Designing a nanobody against an aspartate aminotransferase family protein

The target is an aspartate aminotransferase family protein from Pseudomonadota: MEVYQEEGLFQRASELAPILESELQTIKGSQYVIDIRNFGMLGAIELEPIEGKPTARALSVFRECYSRGVLVRTTGDTVALCPPLIASEEQVKTAVQTLKESIAAID

The starting nanobody, numbered sequentially rather than by an antibody scheme: QVQLVESGGGLVQAGGSLRLSCAVSGRTFDLIGTGWFRQAPGKEREFVAGIDLLFGKTYVADSAKGRFTISRDNAKNSVYLQMDSLKPEDTALYYCAALSLYGGNDIYDPNSYDYWGQGTQVTVSS

The two are predicted to dock like this:
């Protein structure tokens, strides 16, 4: 793997991370959402759990995102989104908007 | 790439306490969770406790609720399991495990975890 390719990916991450952060903040106020963070290109949403059914709400969001063409990860009641570094600004915005709509669509 | 080293196991009488430590090193930036699992002879590895590294939320198996507490120290890249009111049925080999972005989606499922320590033995005598 060439050094130039790694340097290009680092610069792309620094350009896209503020966009991801800004778009993630539009999820504030969505149902069940109790916290939002990002760590560079890793975005994370904490969901209010269903009593007695830990992980179930996050998995519902995962399934809804998947049906809409967006892959997220879950750990406990957390949903994580990490757009690929080759994504365009529009693809990052679309992925986050799809996550927002998916959260709104679950019961 | 990620190494997990458990310590703190040993022999303890029923009703006693132990604190297990898990030192996490290597390329840790992709980790989103850590957990403790245990395996008694002849049984499958079972979830004990886990912690989400993104928000710090903890999860404890029903058999350990009220007795075990998981915590982390970000400065030392370490995860701890405080085990109180120990019972003979807690006797097992205890494993620390780490969940990455590329692992599974279930913090309770050992198959979701990408990295495992070698384990530390906990033996609780009556």
């Amino acid at each position: 793997m060439e050094v130039y390719q790694e340097e290009g990916l680092f610069q792309r991450a620094s350009e896209l991370a503020p966009i991801l952060e800004s778009e993630l903040q539009t999820i504030k106020g969505s149902q069940y959402v109790i916290d939002i963070r990002n760590f560079g290109m890793l975005g994370a949403i904490e969901l209010e759990p269903i009593e007695g059914k830990p992980t179930a709400r996050a998995l519902s969001v995962f399934r809804e995102c998947y049906s809409r063409g967006v892959l997220v990860r879950t750990t406990g009641d957390t949903v994580a989104l990490c757009p690929p570094l080759i994504a365009s600004e529009e693809q990052v915005k679309t992925a986050v908007q799809t996550l927002k709509e998916s959260i709104a669509a679950i019961d | 790439q990620v190494q997990l080293v458990e310590s703190g196991g040993g022999l303890v009488q029923a009703g006693g306490s132990l604190r297990l430590s898990c030192a996490v090193s290597g390329r840790t930036f992709d980790l989103i969770g850590t957990g403790w699992f245990r395996q008694a002879p002849g049984k499958e590895r079972e979830f004990v406790a886990g912690i989400d590294l993104l928000f710090g939320k903890t999860y404890v198996a029903d058999s350990a609720k009220g007795r075990f507490t998981i915590s982390r120290d970000n400065a030392k890249n370490s995860v701890y399991l405080q085990m109180d009111s120990l019972k003979p049925e807690d006797t097992a080999l205890y494993y620390c495990a780490a969940l990455s972005l590329y692992g599974g989606n279930d913090i309770y499922d050992p198959n979701s975890y990408d990295y495992w320590g070698q384990g530390t033995q906990v033996t609780v005598s009556s």

All structures and binding effects here are computed predictions, which only experiments could confirm.

1. Problem: Keep or toss D52K, binding-wise? Solution: Toss; predicted binding worsens sharply. In the starting nanobody, Asp52 of CDR2 hydrogen-bonds to the target's Thr78. Lysine reverses the charge and is much longer, and either change could upset that close fit. The candidate cannot be placed reliably on the target, so its new contacts are unknown.

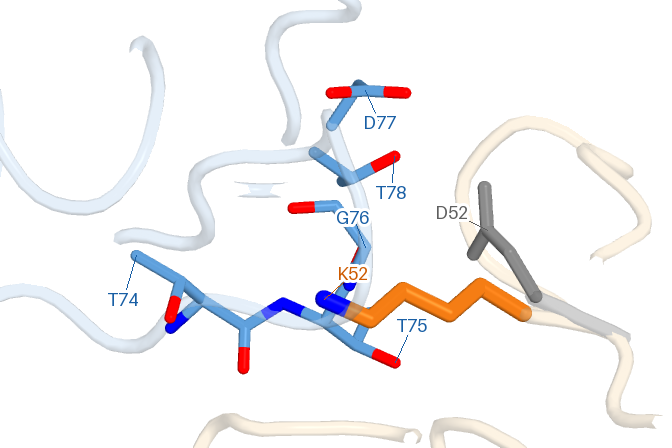
D52K laid onto the earlier design's pose, with the old side chain gray, the new one orange and target residues Thr74 to Thr78 blue. In every panel, a dashed line is a polar contact in that particular model; the text counts only contacts that most of the models share.

2. Problem: Is F55W an upgrade? Solution: No, a predicted downgrade. Phe55 in CDR2 lies against the target's strands, touching Asp35 to Arg37, Ala44 to Glu46, and Thr78. Tryptophan keeps these contacts and adds hydrogen bonds to Asp35 and Glu46. However, the binder's Asp52 loses its bond to target Thr78, and its Leu54 comes away from Ala44 and Thr78. The larger ring seems to gain at its neighbors' expense.

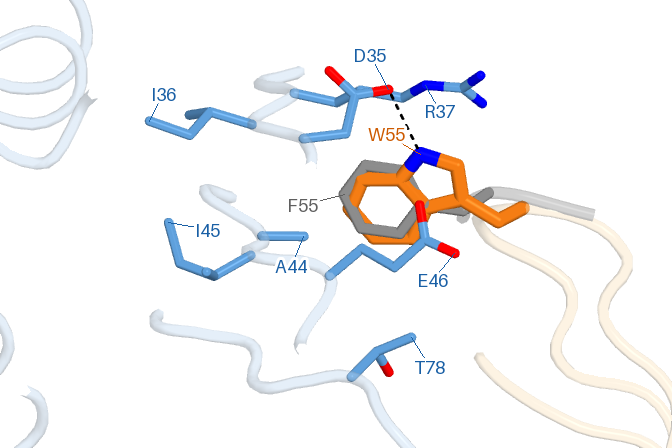
F55W with target residues Asp35 to Arg37, Ala44 to Glu46, and Thr78.

3. Problem: In the computational model, does D30G tighten or loosen the complex? Solution: It tightens the modelled complex, and this candidate becomes the current lead. Neither aspartate nor glycine at this CDR1 position makes lasting contact with the target, so the contacts don't explain the gain. An indirect effect of removing a charge or freeing the loop's backbone is possible.

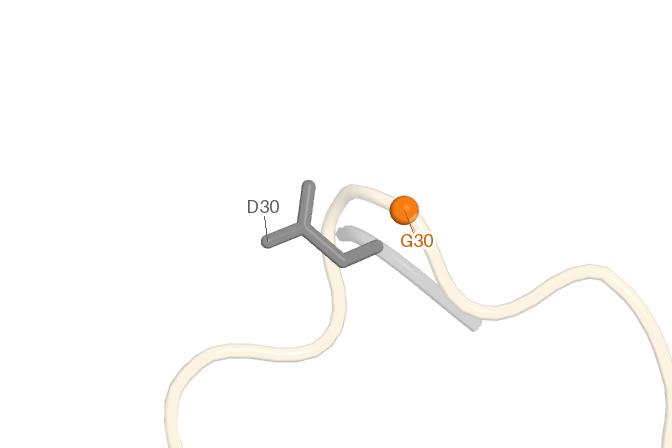
D30G, with no target residue near enough to draw.

4. Problem: How would L99K change the interaction with the target? Solution: It is predicted to strengthen it, so L99K joins D30G in the current lead. Leu99 in CDR3 rests against the target's Thr75, whereas lysine hydrogen-bonds to the backbone of neighboring Thr74. The binder's Asn105 also gains packing against target Leu59 and Thr74, and its Ile107 against target Thr55, although its Tyr108 leaves target Pro54. Lysine's long reach and amino tip may help seat the whole loop.

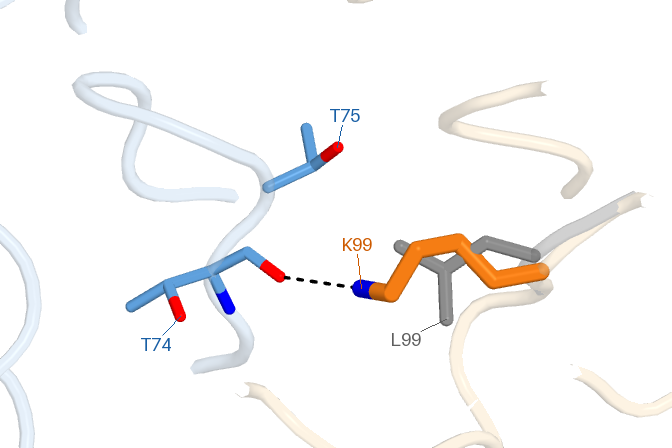
L99K beside the target's Thr74 and Thr75.

5. Problem: Is N105F one to keep or toss? Solution: Toss; computed binding worsens. Asn105 in CDR3 hydrogen-bonds with the backbone and side chain of the target's Thr74. Phenylalanine adds packing against target Phe62, in a helix, and Arg73, but only the bond from its own backbone survives. The added surface apparently fails to repay the lost polar contacts.

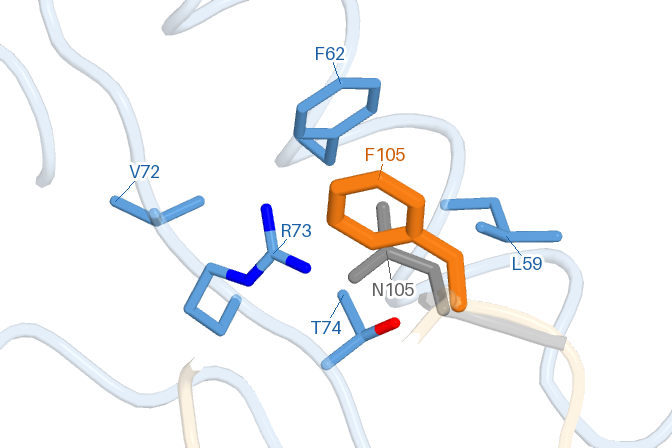
N105F among target residues Leu59, Phe62 and Val72 to Thr74.

6. Problem: Is I32N an upgrade? Solution: No, it is predicted to be a large downgrade. Ile32 in CDR1 sits against the target's Thr75, and asparagine replaces that packing with a hydrogen bond. The binder's Asp52, Leu101 and Asn105 also lose packing against target Thr75, Cys82 and Leu59, respectively. Threonine has a methyl group as well as a hydroxyl, and a snug nonpolar partner seems to suit it better here.

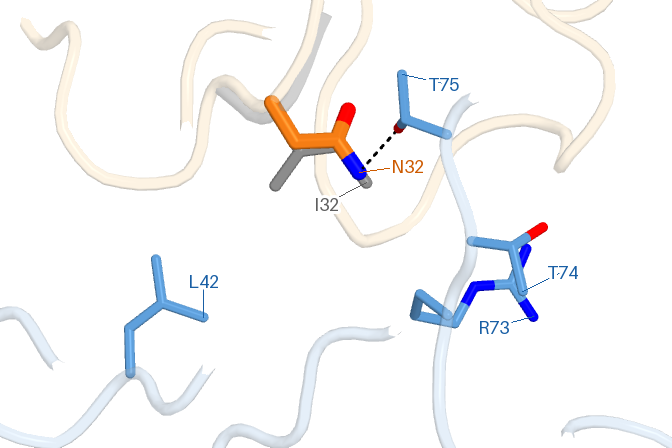
I32N with target residues Leu42 and Arg73 to Thr75.

7. Problem: Does G104Y tighten or loosen the modelled complex? Solution: It loosens it in the model. Gly104 in CDR3 only grazes the target's Arg73 and Thr74, and tyrosine finds no stable contact at all. Glycine allows backbone shapes that other residues resist, so the loop may be giving up a useful bend for nothing in return.

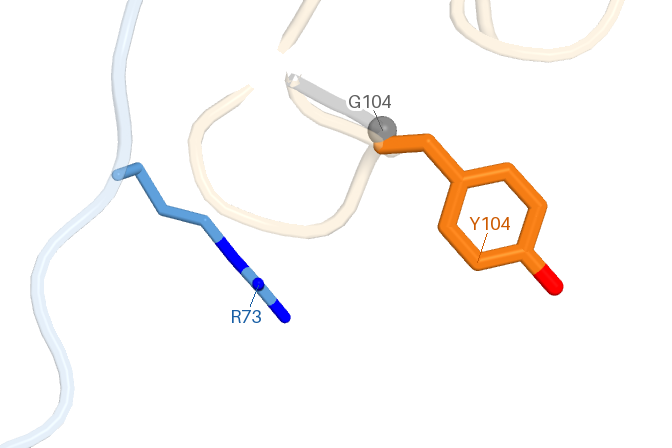
G104Y near the target's Arg73.

8. Problem: How would G103L change the interaction? Solution: It is expected to weaken it. The backbone of Gly103 in CDR3 hydrogen-bonds to the target's Arg73, which leucine merely brushes. The binder's Asn105 also loses a bond to target Thr74, and its Ile107 lifts off target Thr55 and Thr75. A side chain here probably keeps the loop from lying close to the strand.

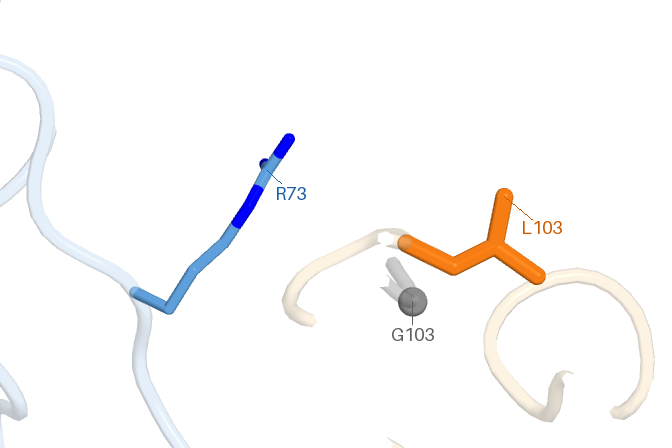
G103L alongside the target's Arg73.

9. Problem: For binding, keep or toss L54D? Solution: Toss; predicted binding is far worse. Leu54 in CDR2 nestles against the target's Phe39, Ala44 and Thr78 while its backbone hydrogen-bonds to Arg37. With aspartate, no dependable bound arrangement emerges. A likely reason is the cost of pulling a charged group out of water and onto a largely nonpolar patch.

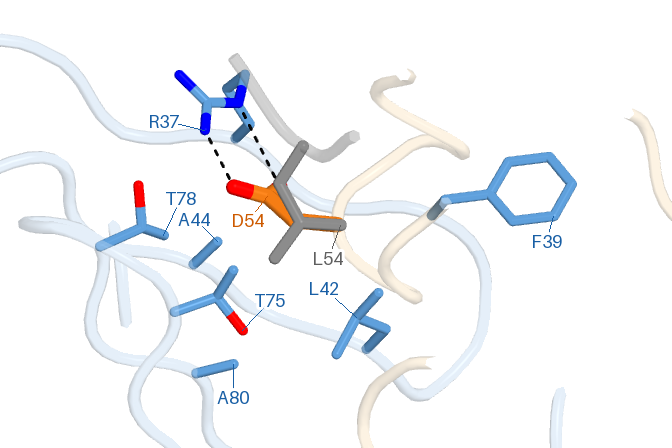
L54D with target residues including Arg37, Phe39, Ala44 and Thr78.

10. Problem: Does D52S count as an upgrade? Solution: No, a computed downgrade. In the current lead, the binder's Asp52 touches the target's Thr75 as well as hydrogen-bonding to Thr78. Serine preserves the bond but loses the packing. The bond alone is apparently not enough, and aspartate's size or charge may matter too.

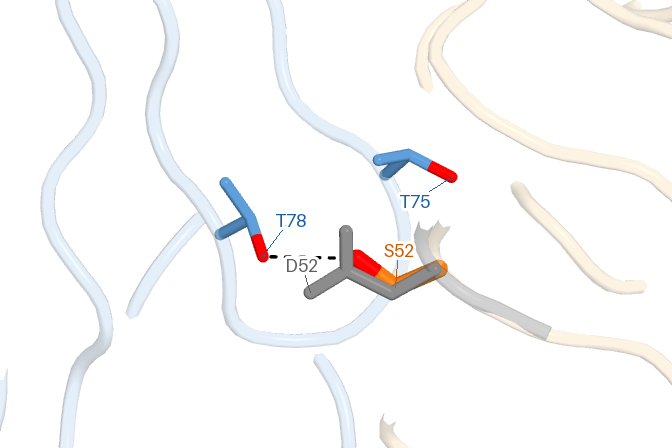
D52S beside the target's Thr75 and Thr78.

11. Problem: In the model, does L54Y tighten or loosen the complex? Solution: It loosens the predicted complex considerably. Tyrosine retains the backbone bond to the target's Arg37 and the contact with Ala44, but trades Phe39 and Thr78 for Leu42. The binder's Ile107 also loses target Thr55 and Thr75. Taken with L54D, this suggests a patch that favors leucine's branched shape as well as its nonpolar character.

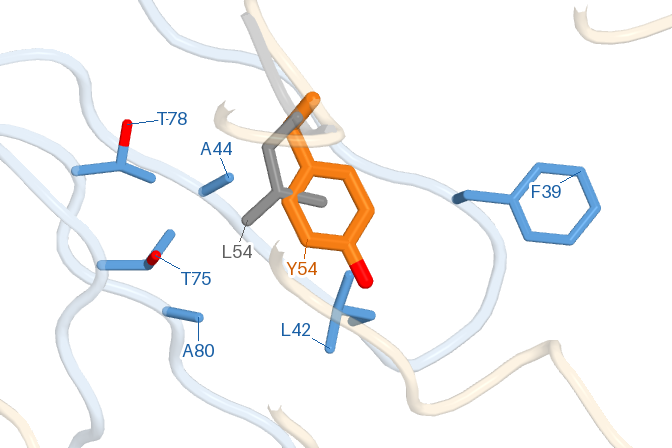
L54Y with target residues including Phe39, Leu42, Ala44 and Thr78.

12. Problem: How would N105Y change the interaction with the target? Solution: By the prediction, it likely wouldn't, and the current lead keeps Asn105. Tyrosine gives up the hydrogen bonds to the target's Thr74 and, like phenylalanine, reaches Phe62 and Arg73. It also bonds to target Arg73 and the Val72 backbone, which may be why it fares better than phenylalanine. Meanwhile, target Asp77 loses its salt bridge to the binder's Lys57 and a bond to the binder's Tyr59, so gains and losses seem to cancel.

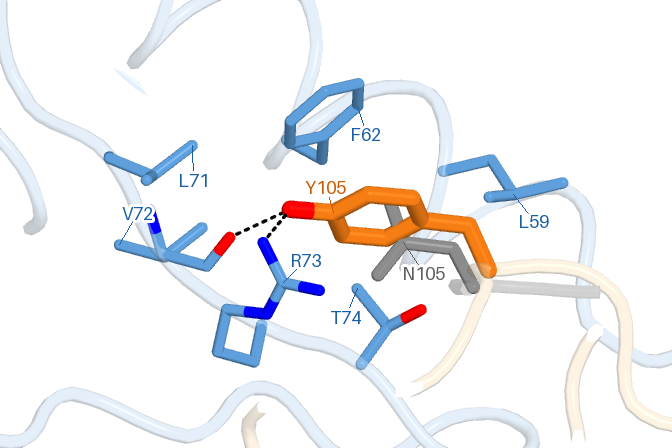
N105Y among target residues Leu59, Phe62 and Leu71 to Thr74.

13. Problem: Is I32W an upgrade? Solution: No, a steep downgrade in predicted binding. Where the binder's Ile32 touches only the target's Thr75, tryptophan spreads across Arg73 to Thr75 and Thr78 to Ala80. Yet the binder's Asp52 loses target Thr75, and its Leu54 loses Ala44 and Thr78. As with F55W, a bulky ring appears to crowd out well-placed neighbors.

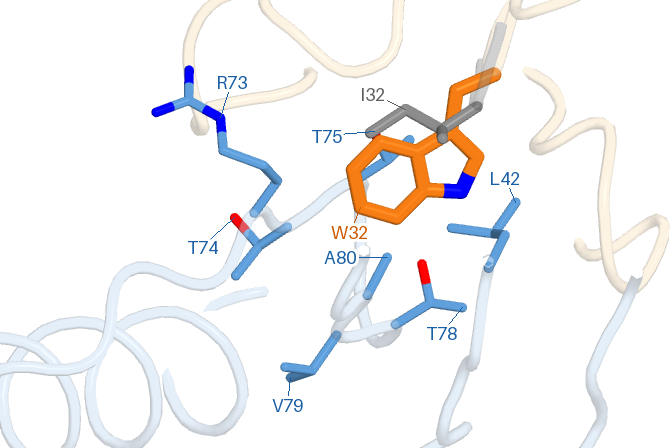
I32W with target residues Leu42, Arg73 to Thr75, and Thr78 to Ala80.

14. Problem: Keep or toss L101E? Solution: Toss; modelled binding worsens greatly. Leu101 in CDR3 leans on the target's Leu42 and Cys82, and its backbone bonds to Arg73. Glutamate keeps that bond and the Cys82 contact but loses Leu42. It forms no salt bridge with the nearby arginine, so its charge probably sits poorly compensated on a nonpolar surface.

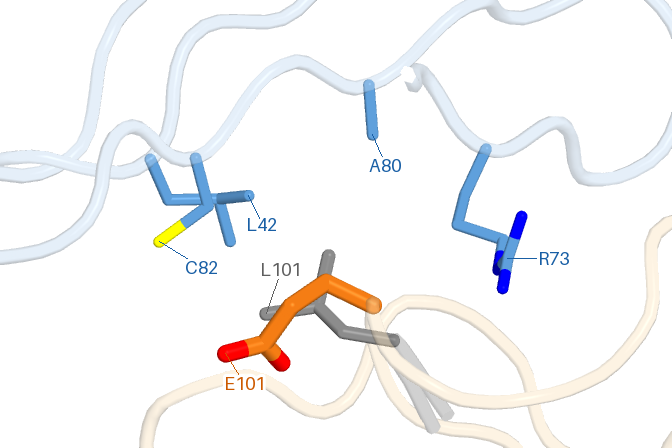
L101E with the target's Leu42, Arg73, Ala80 and Cys82.

15. Problem: Does K57R tighten or loosen the computed complex? Solution: It tightens it in the model, and the substitution enters the current lead. Lys57 in CDR2 forms a salt bridge with the target's Asp77, while arginine pairs with target Glu46 instead and rests against Pro49 in a loop. The binder's Tyr59 loses its bond to the Asp77 side chain. Arginine's longer reach and flat, charged head plausibly outweigh that by combining charge pairing with packing.

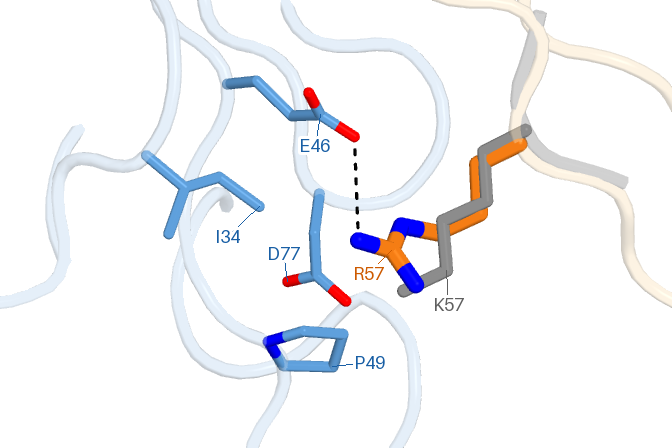
K57R with the target's Ile34, Glu46, Pro49 and Asp77.

16. Problem: How would F29Y change the interaction? Solution: Little change is predicted, so the current lead stands. Phe29 in CDR1 touches the target's Leu42. Tyrosine instead hydrogen-bonds to the target backbone at Phe39, Met41 and Leu42. Since those polar groups could otherwise bond to water, exchanging packing for hydrogen bonds may be a roughly even trade.

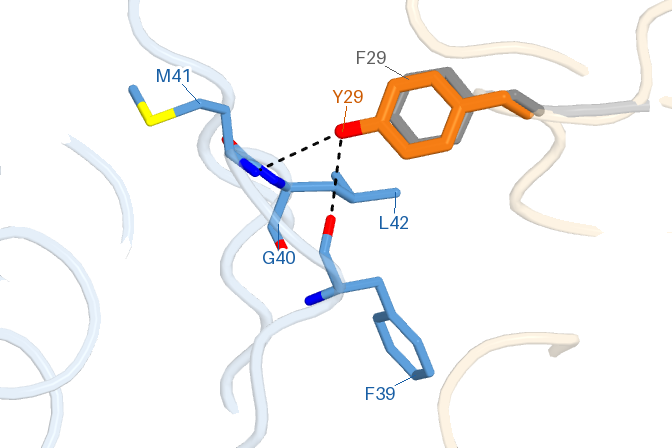
F29Y beside target residues Phe39 to Leu42.

The best design overall is D30G/K57R/L99K, predicted to bind far better than the starting nanobody and with a confidently modelled interface: QVQLVESGGGLVQAGGSLRLSCAVSGRTFGLIGTGWFRQAPGKEREFVAGIDLLFGRTYVADSAKGRFTISRDNAKNSVYLQMDSLKPEDTALYYCAAKSLYGGNDIYDPNSYDYWGQGTQVTVSS

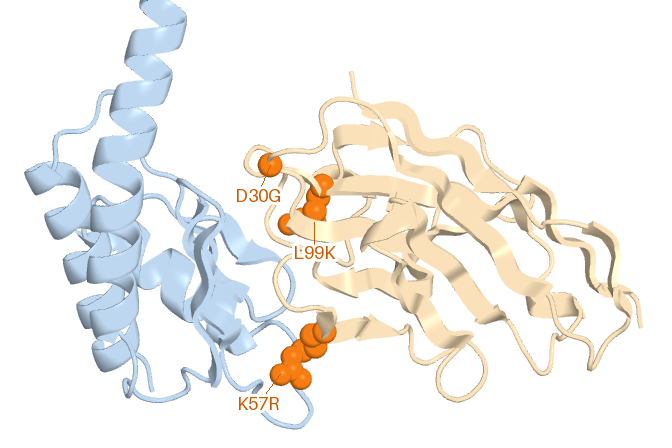
The final complex, with the target pale blue, the binder pale orange and the side chains that differ from the start as orange spheres.

What does this target want from a binder? The predictions favor nonpolar side chains of the right size on its strands. The binder's Leu54 and Phe55 cover the surface around target Ala44 and Thr78, its Ile32 meets target Thr75, and its Leu101 meets target Leu42 and Cys82.

Around that core, the models favor well-placed polar groups on the binder: aspartate at 52 for target Thr78, arginine at 57 for target Glu46, and lysine at 99 and asparagine at 105 for target Thr74. Tyrosine is tolerated at binder positions 29 and 105, without clear gain. Glycine is preferred at 103 and 104, probably for loop shape, and at 30 for reasons the contacts don't reveal.

The predictions argue against negative charge at binder positions 54 and 101, lysine or serine at 52, asparagine at 32, phenylalanine at 105, and oversized rings at 32, 54 and 55. Extra contacts at one position can cost its neighbors theirs, so judge each substitution across the whole interface.